# Side-chain changes in a minibinder against ribonuclease VapC

The surface covered by this 94-residue minibinder on ribonuclease VapC, from Actinomycetes, is mostly helical, with a few loop residues. It mixes nonpolar side chains with acidic ones and several arginines.

Target sequence: MIIVIADTSGLVAALDSAHPEHLAVNEAITAAGLLVMSPLPPAELDHVATRELGREAAVSAVDDLRRWMSRGRVVLPEITQDHLGAAQSVRVRCRALDLDLAHAVNVALAVDYDTDAILTLDRRDCRAVRPLGRHKAFRVLPDDLPL

Starting binder sequence: GAEDLEASLDLYLDVFEKAKGNKRQYYFLTGGMMLMFKFLAESEDLKDLEEFIEVAKEKLKEAEEKGLDVLAKNIEKGIKLLEKQYREVKRRNS

Structure prediction before any mutation:
Amino acid sequence: MIIVIADTSGLVAALDSAHPEHLAVNEAITAAGLLVMSPLPPAELDHVATRELGREAAVSAVDDLRRWMSRGRVVLPEITQDHLGAAQSVRVRCRALDLDLAHAVNVALAVDYDTDAILTLDRRDCRAVRPLGRHKAFRVLPDDLPL
Amino acid sequence: GAEDLEASLDLYLDVFEKAKGNKRQYYFLTGGMMLMFKFLAESEDLKDLEEFIEVAKEKLKEAEEKGLDVLAKNIEKGIKLLEKQYREVKRRNS
């Protein structure tokens, strides 16, 4: 079973059938045995979709994520003070990358799940940031398919 | 189950109807629906698959009656995924 940590940019591409990366992201999601997302990507998705497309679209998009979770393919772990501490440490260590909190929390989550796989379209930042755990570098999906 | 799929498709019907004429919003809404159908099509339970197909066909008819062509086309694709899985599971069980 391959565990993949989801970033907001990957989720947007999965939801948007007109996105240039849509098919590749869907391949990555279906190849993963489990997709993991903190609460931050859903919140970012809600904000972006509301601004760009309106509240009804945002409600539907977030409900899609919830329904995927009910099918056992996606999990939403609890985010703790320790996750935030680790995330902020990553942001300071990699200050030049200007990482947002959601990306940094994903780096912390990768330790919890012992994975190096991140679903994201922010390729440059994800390749530049070093994992906190035992892995030496992240696999950036969908680009690094196959798993 | 089938009740969850019915609720999902009812929400899609409502949202697509409100988005009528906004092509960008339609494309944004279809990806999640198709991934939902892909996950449902992982089922190995013939009874579940039959119920999913029945519900989806009812909602396809509703989408067609409302003139929601994009939604109807994607529900039809979802039905084809489910029917493919149904035939595969039935073949293995026979």

Every structure and outcome here is a computed prediction, not an experimental result. Each mutant carries a change in the binder and is compared with the parent, the best design up to that point.

## Serine in place of Val15

Is the effect of serine in place of Val15 on affinity positive, negative, or null? Positive, by prediction.

Valine, in the binder's first helix, rests against the target's Ser60, which serine only grazes. Elsewhere, binder Tyr12 gains a hydrogen bond and packing with target Arg67, while a few other contacts lapse. The gain may be indirect, since the local contacts do not explain it. Ser15 is carried forward.

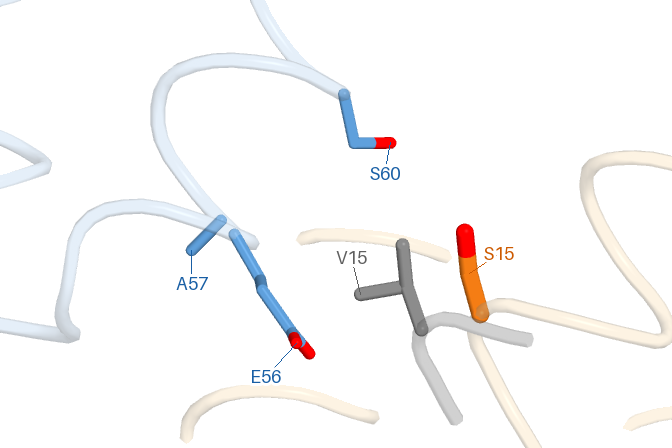
Serine (orange) in place of Val15 (gray), with the target's Glu56, Ala57 and Ser60 in blue. These views use one predicted model apiece and draw its polar contacts as dashes; a bond that most other predictions lack is treated as absent in the text.

## Aspartate in place of Phe28

What is the call on aspartate in place of Phe28: keep, cut, or indifferent? Cut; predicted binding worsens.

From the binder's second helix, phenylalanine nestles among the target's Leu15, Asp16, Ala49, Leu53, Ala57 and Ala61. With aspartate, the binder cannot be placed reliably. A short, charged side chain probably leaves this largely nonpolar pocket unfilled and is costly to bury.

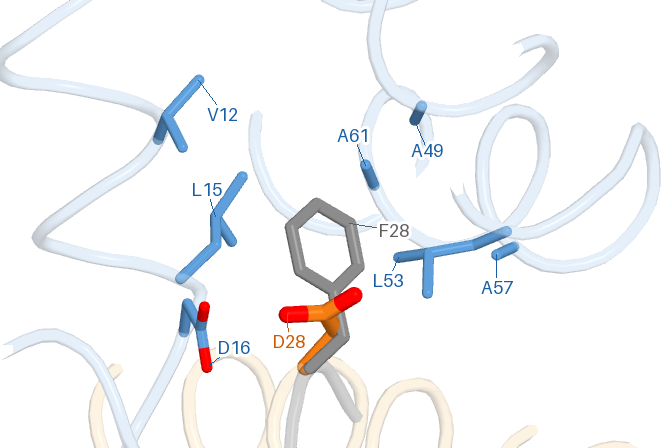
Aspartate in place of Phe28, overlaid on the parent's pose, with target residues including Leu15, Asp16 and Leu53.

## Tryptophan in place of Phe39

Is tryptophan in place of Phe39 likely to reinforce the interaction? No, it is predicted to undermine it severely.

Phe39, further along the second helix, lies against the target's Ile29, Trp68, Arg71 and Arg73. The mutant has no dependable bound arrangement. Tryptophan is still aromatic, but its double ring may be too bulky for this space.

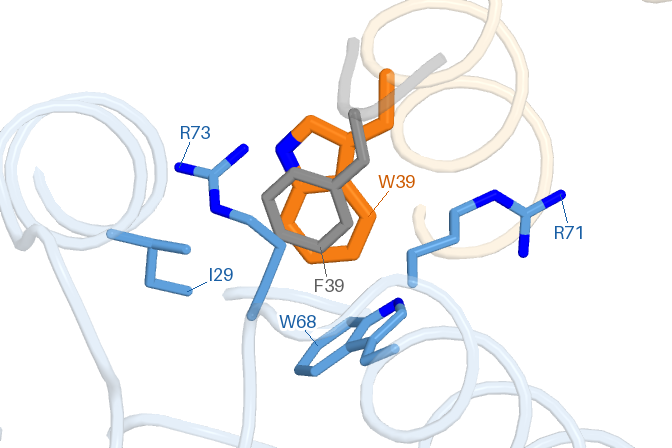
Tryptophan in place of Phe39, with the target's Ile29, Trp68, Arg71 and Arg73.

## Leucine in place of Phe39

Does the mutant with leucine in place of Phe39 bind more tightly than the parent? No, it is predicted to bind far less tightly.

The ring's packing around target Trp68 gives way to an uncertain binding geometry. Leucine is nonpolar but smaller and lacks a flat face, which suggests that hydrophobicity alone is not enough.

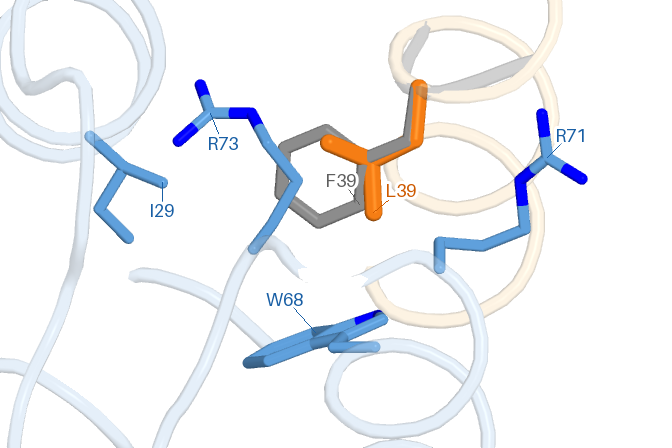
Leucine in place of Phe39, overlaid on the parent's pose, with the target's Ile29, Trp68, Arg71 and Arg73.

## Valine in place of Phe39

Does valine in place of Phe39 improve complementarity at the interface? No, computed binding worsens greatly.

Valine is probably too short to span the target's Ile29, Trp68 and arginines as the ring does, and again no convincing complex emerges. With larger and smaller replacements both faring badly, the site appears to select for phenylalanine's size and shape. The parent keeps Phe39.

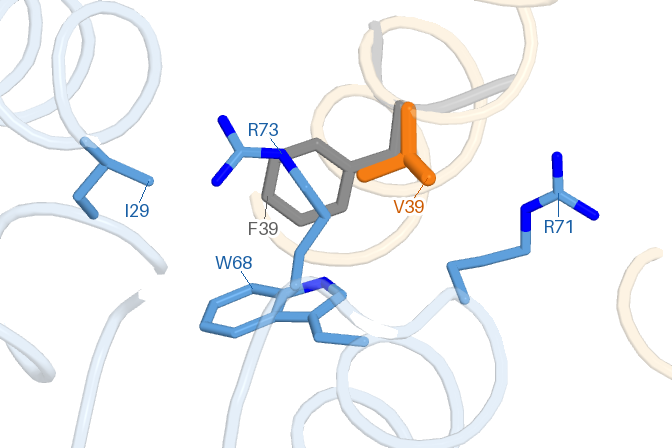
Valine in place of Phe39, overlaid on the parent's pose, with the target's Ile29, Trp68, Arg71 and Arg73.

## Tyrosine in place of Met36

True or false: tyrosine in place of Met36 boosts affinity for the target. True, predicted affinity rises by a large margin.

Methionine, in the second helix, only brushes the target's Arg67 and Trp68. Tyrosine packs against target Arg67 and Arg71, and the backbone of binder Gly32 gains a hydrogen bond to Trp68. Aromatic rings pair well with arginine's flat, charged end, which plausibly outweighs a new approach between like charges, binder Asp14 and target Glu56. This mutant becomes the parent.

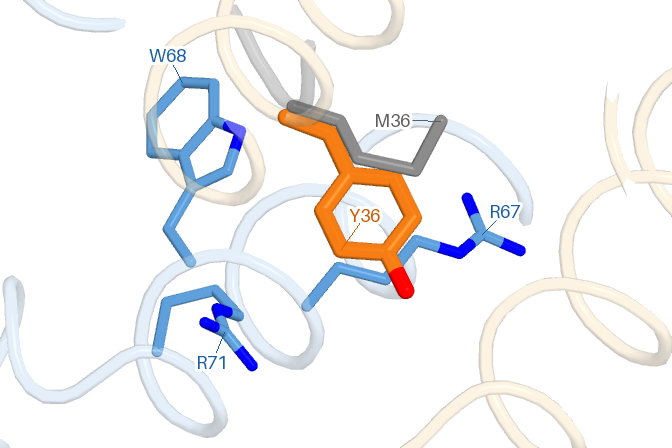
Tyrosine in place of Met36, with the target's Arg67, Trp68 and Arg71.

## Lysine in place of Gln25

Does lysine in place of Gln25 have a positive, negative, or null effect on affinity? The predicted effect is strongly negative.

Glutamine, early in the second helix, makes a hydrogen bond to the backbone of target Leu53. With lysine, the binder's position becomes uncertain. A neutral amide may suit this spot because it makes that bond without bringing a full charge into the interface.

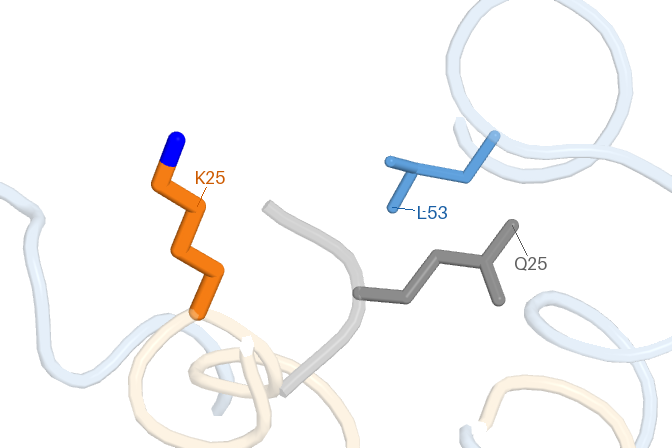
Lysine in place of Gln25, overlaid on the parent's pose, with the target's Leu53.

## Aspartate in place of Tyr27

Keep, cut, or indifferent: what is the call on aspartate in place of Tyr27? Keep; modelled binding improves.

At this second-helix position, both residues use their backbone to hydrogen-bond with target Ser17, and both lie against target Ala18. The ring seems dispensable, although the unchanged contacts do not explain the gain. Asp27 joins Ser15 and Tyr36 in the parent.

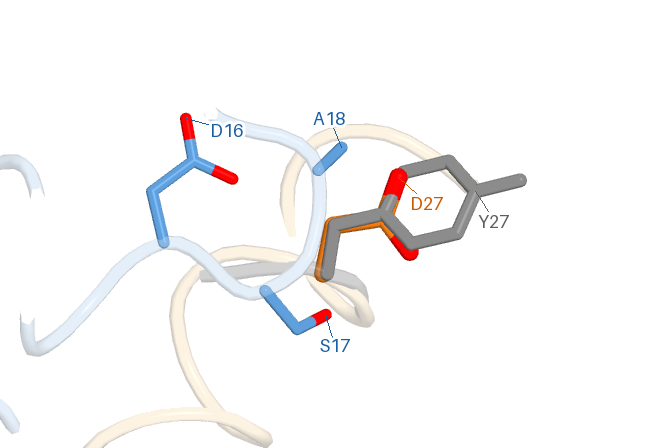
Aspartate in place of Tyr27, with the target's Asp16, Ser17 and Ala18.

## Glutamate in place of Asp48

Is the interaction likely to be reinforced by glutamate in place of Asp48? No, it is expected to stay much as it is.

Aspartate, in the binder's third helix, has no lasting contact with the target. The longer glutamate forms a salt bridge with target Arg71, and binder Phe52 settles against the same arginine. The bridge may only repay the cost of shedding water and ordering flexible side chains. Asp48 stays.

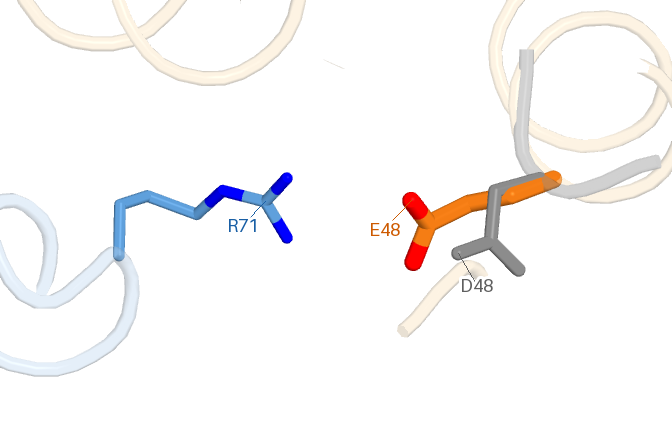
Glutamate in place of Asp48, with the target's Arg71.

## Valine in place of Ser15

With valine in place of Ser15, does the mutant bind more tightly than the parent? No, about as tightly, by prediction.

Restoring valine turns a glancing contact with target Ser60 into packing against both Glu56 and Ser60. Serine's earlier advantage does not show now that the binder has Tyr36 and Asp27, suggesting that a change's value depends on the surrounding sequence. The parent retains Ser15.

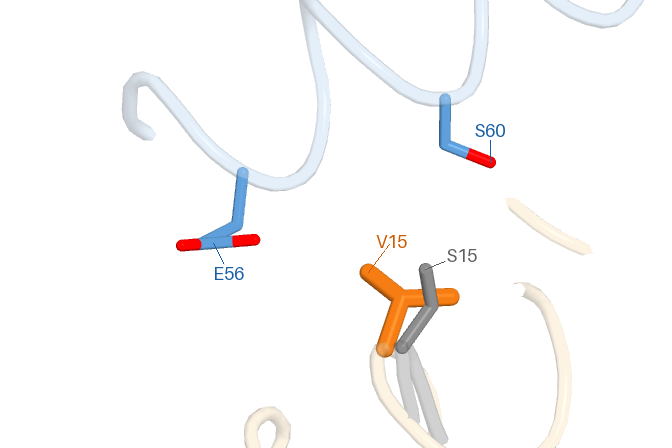
Valine in place of Ser15, with the target's Glu56 and Ser60.

## Isoleucine in place of Leu35

Does isoleucine in place of Leu35 make the interface more complementary? No, predicted binding is essentially unchanged.

Leucine, in the second helix, sits against the target's Ile29 and Trp68. Isoleucine keeps Trp68 and trades Ile29 for target Ala14. Meanwhile, binder Phe39 picks up Ile29, and binder Lys38 hydrogen-bonds to target Asn26. The two isomers seem to offer equivalent ways of covering this nonpolar patch, and Leu35 stays.

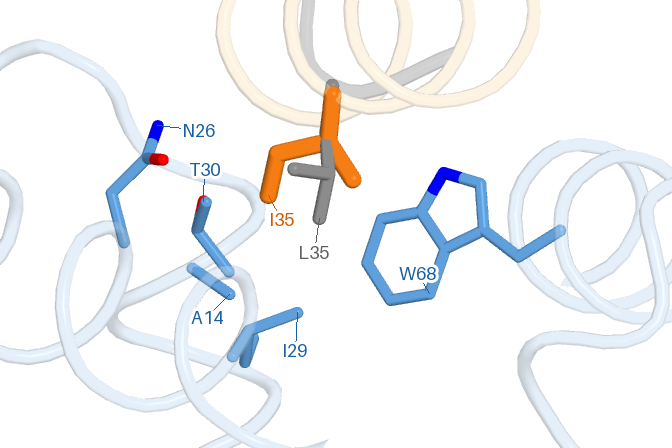
Isoleucine in place of Leu35, with the target's Ala14, Asn26, Ile29, Thr30 and Trp68.

## Leucine in place of Phe28

True or false: leucine in place of Phe28 raises affinity. False; predicted affinity falls steeply.

The binder shifts, and leucine meets the target's Pro77, Asp112 and Tyr113 instead of the pocket that phenylalanine fills. Binder Lys18 loses its salt bridge with target Glu56, and the backbones of binder Gly31 and Gly32 lose their hydrogen bonds to target Leu15 and Trp68. Together with the aspartate mutant at this position, this suggests that the full ring anchors the binder.

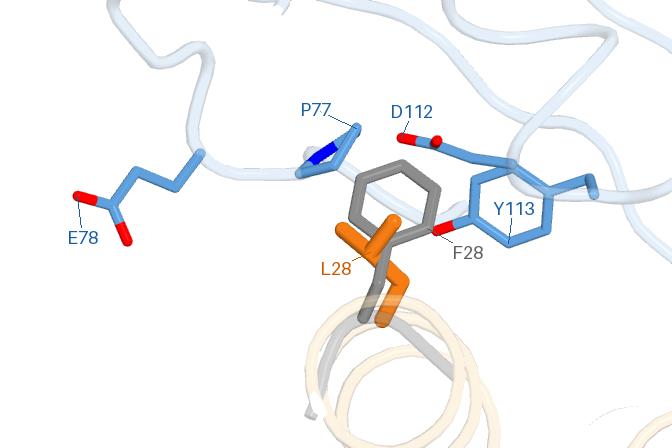
Leucine in place of Phe28, with the parent overlaid on the mutant's pose beside the target's Pro77, Glu78, Asp112 and Tyr113.

## Histidine in place of Leu29

Is histidine in place of Leu29 positive, negative, or null for affinity? Null, as computed.

Leucine, in the second helix, skims the target's Ser60 and Asp64, whereas histidine hydrogen-bonds to Ser60. That bond probably replaces one with water, leaving little net gain. The change is not carried forward.

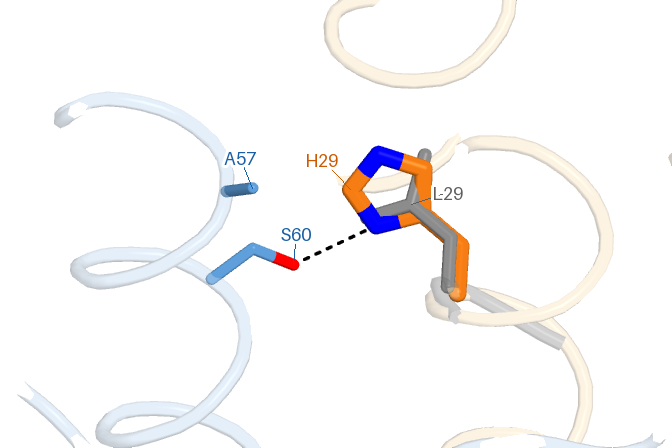
Histidine in place of Leu29, with the target's Ala57 and Ser60.

## Glutamine in place of Tyr36

What is the verdict on glutamine in place of Tyr36: keep, cut, or indifferent? Cut; predicted binding is far worse.

Tyrosine lies against both Arg67 and Arg71 of the target. Glutamine keeps the Arg71 contact and adds a hydrogen bond there, but lets go of Arg67. The binder's Ser8 and Tyr12 also lose their hydrogen bonds to Arg67, and Tyr12 its packing. The ring at position 36 may help hold that arginine where the first helix can engage it.

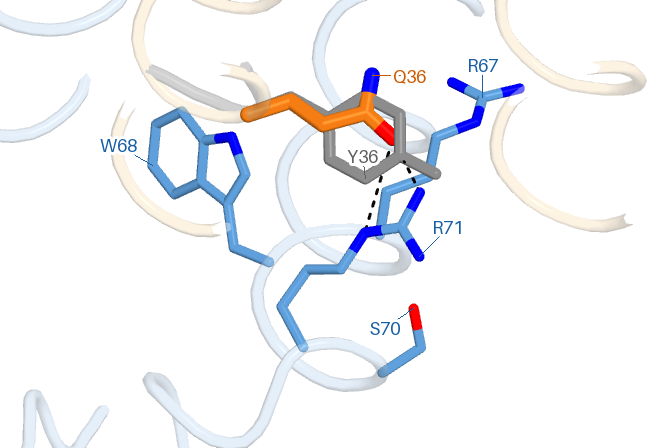
Glutamine in place of Tyr36, with the target's Arg67, Trp68, Ser70 and Arg71.

## Tryptophan in place of Ser43

Is tryptophan in place of Ser43 likely to strengthen the interaction? No, it is expected to weaken it greatly.

Serine, in the loop after the binder's second helix, hardly reaches target Arg71. Tryptophan presses against that arginine, and binder Phe39 gains contacts with target Ile29 and Val74, but binder Tyr36 loses its hold on Arg71. The bulky ring may displace a more valuable interaction than any it adds.

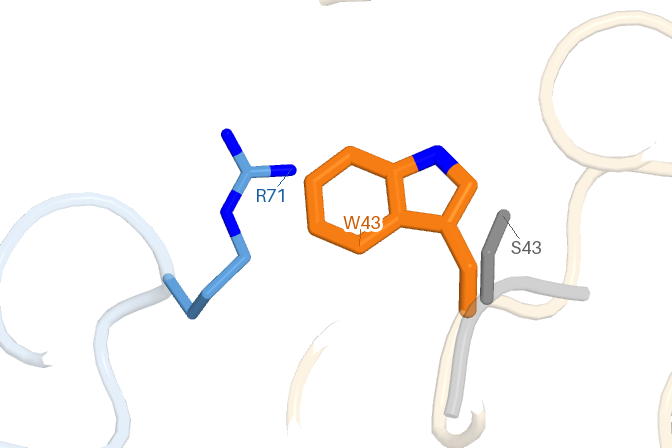
Tryptophan in place of Ser43, with the target's Arg71.

## Tyrosine in place of Phe52

Does the mutant with tyrosine in place of Phe52 hold the target more tightly than the parent does? No, its predicted grip is about the same.

Phenylalanine, in the third helix, makes only light contact with target Arg71. Tyrosine's extra hydroxyl allows a hydrogen bond to it. As with glutamate at binder position 48, another polar partner for this arginine seems to add little. Phe52 stays.

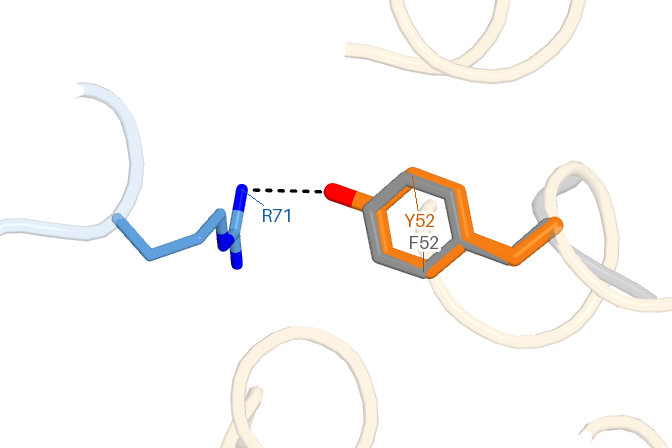
Tyrosine in place of Phe52, with the target's Arg71.

## Leucine in place of Lys18

Does leucine in place of Lys18 improve the fit to the target? No, modelled binding stays about level.

Lysine, in the first helix, forms a salt bridge with target Glu56, while leucine simply packs against it. Either the bridge contributes little or the packing makes up for its loss. The parent keeps Lys18.

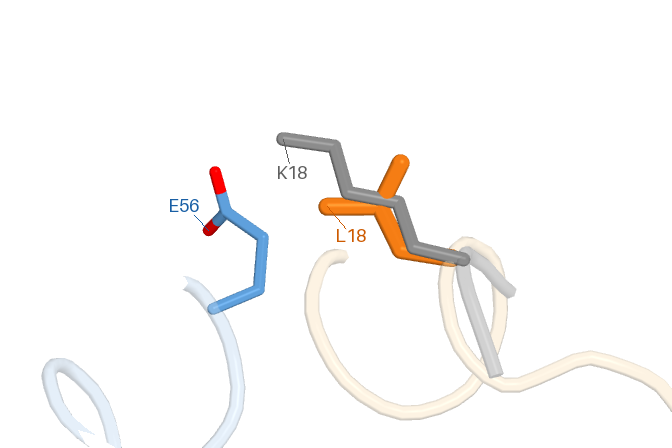
Leucine in place of Lys18, with the target's Glu56.

## What this target wants from a binder

The best design has serine in place of Val15, aspartate in place of Tyr27 and tyrosine in place of Met36. It is predicted to bind far better than the starting design, and its interface is modelled with confidence.

Final binder sequence: GAEDLEASLDLYLDSFEKAKGNKRQYDFLTGGMMLYFKFLAESEDLKDLEEFIEVAKEKLKEAEEKGLDVLAKNIEKGIKLLEKQYREVKRRNS

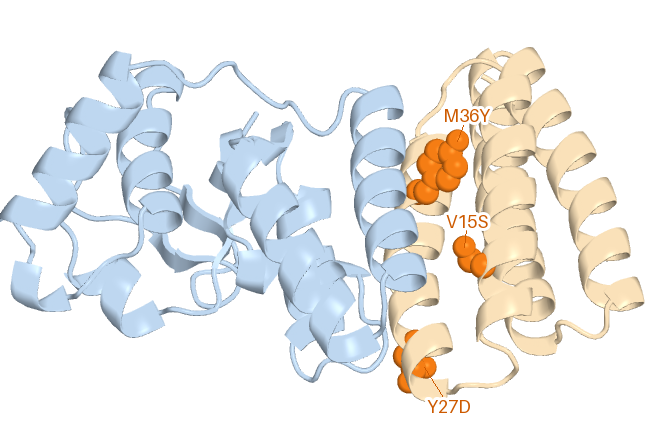
The final complex, with the target in pale blue, the binder in pale orange and the side chains that differ from the start as orange spheres.

The predictions favor an interface carried by three aromatic residues on the binder's second helix. Phe28 fills the pocket around target Leu15 and Leu53, Tyr36 spans target Arg67 and Arg71, and Phe39 fits against target Trp68, Arg71 and Arg73. They also favor keeping the neutral amide of binder Gln25 at the backbone of target Leu53. From the first helix, binder Ser8 and Tyr12 add hydrogen bonds to target Arg67.

Other binder positions appear more permissive. Aspartate is preferred to tyrosine at 27, while serine's edge over valine at 15 depends on context. Leucine or isoleucine serves at 35, and lysine or leucine at 18. Extra polar contacts from 29, 48 or 52 bring no clear predicted gain.

The predictions argue against giving up the rings at binder positions 28 and 36, resizing the side chain at 39, putting lysine at 25, or crowding target Arg71 with tryptophan at 43. On this surface, they favor well-fitted aromatic packing over simply adding contacts.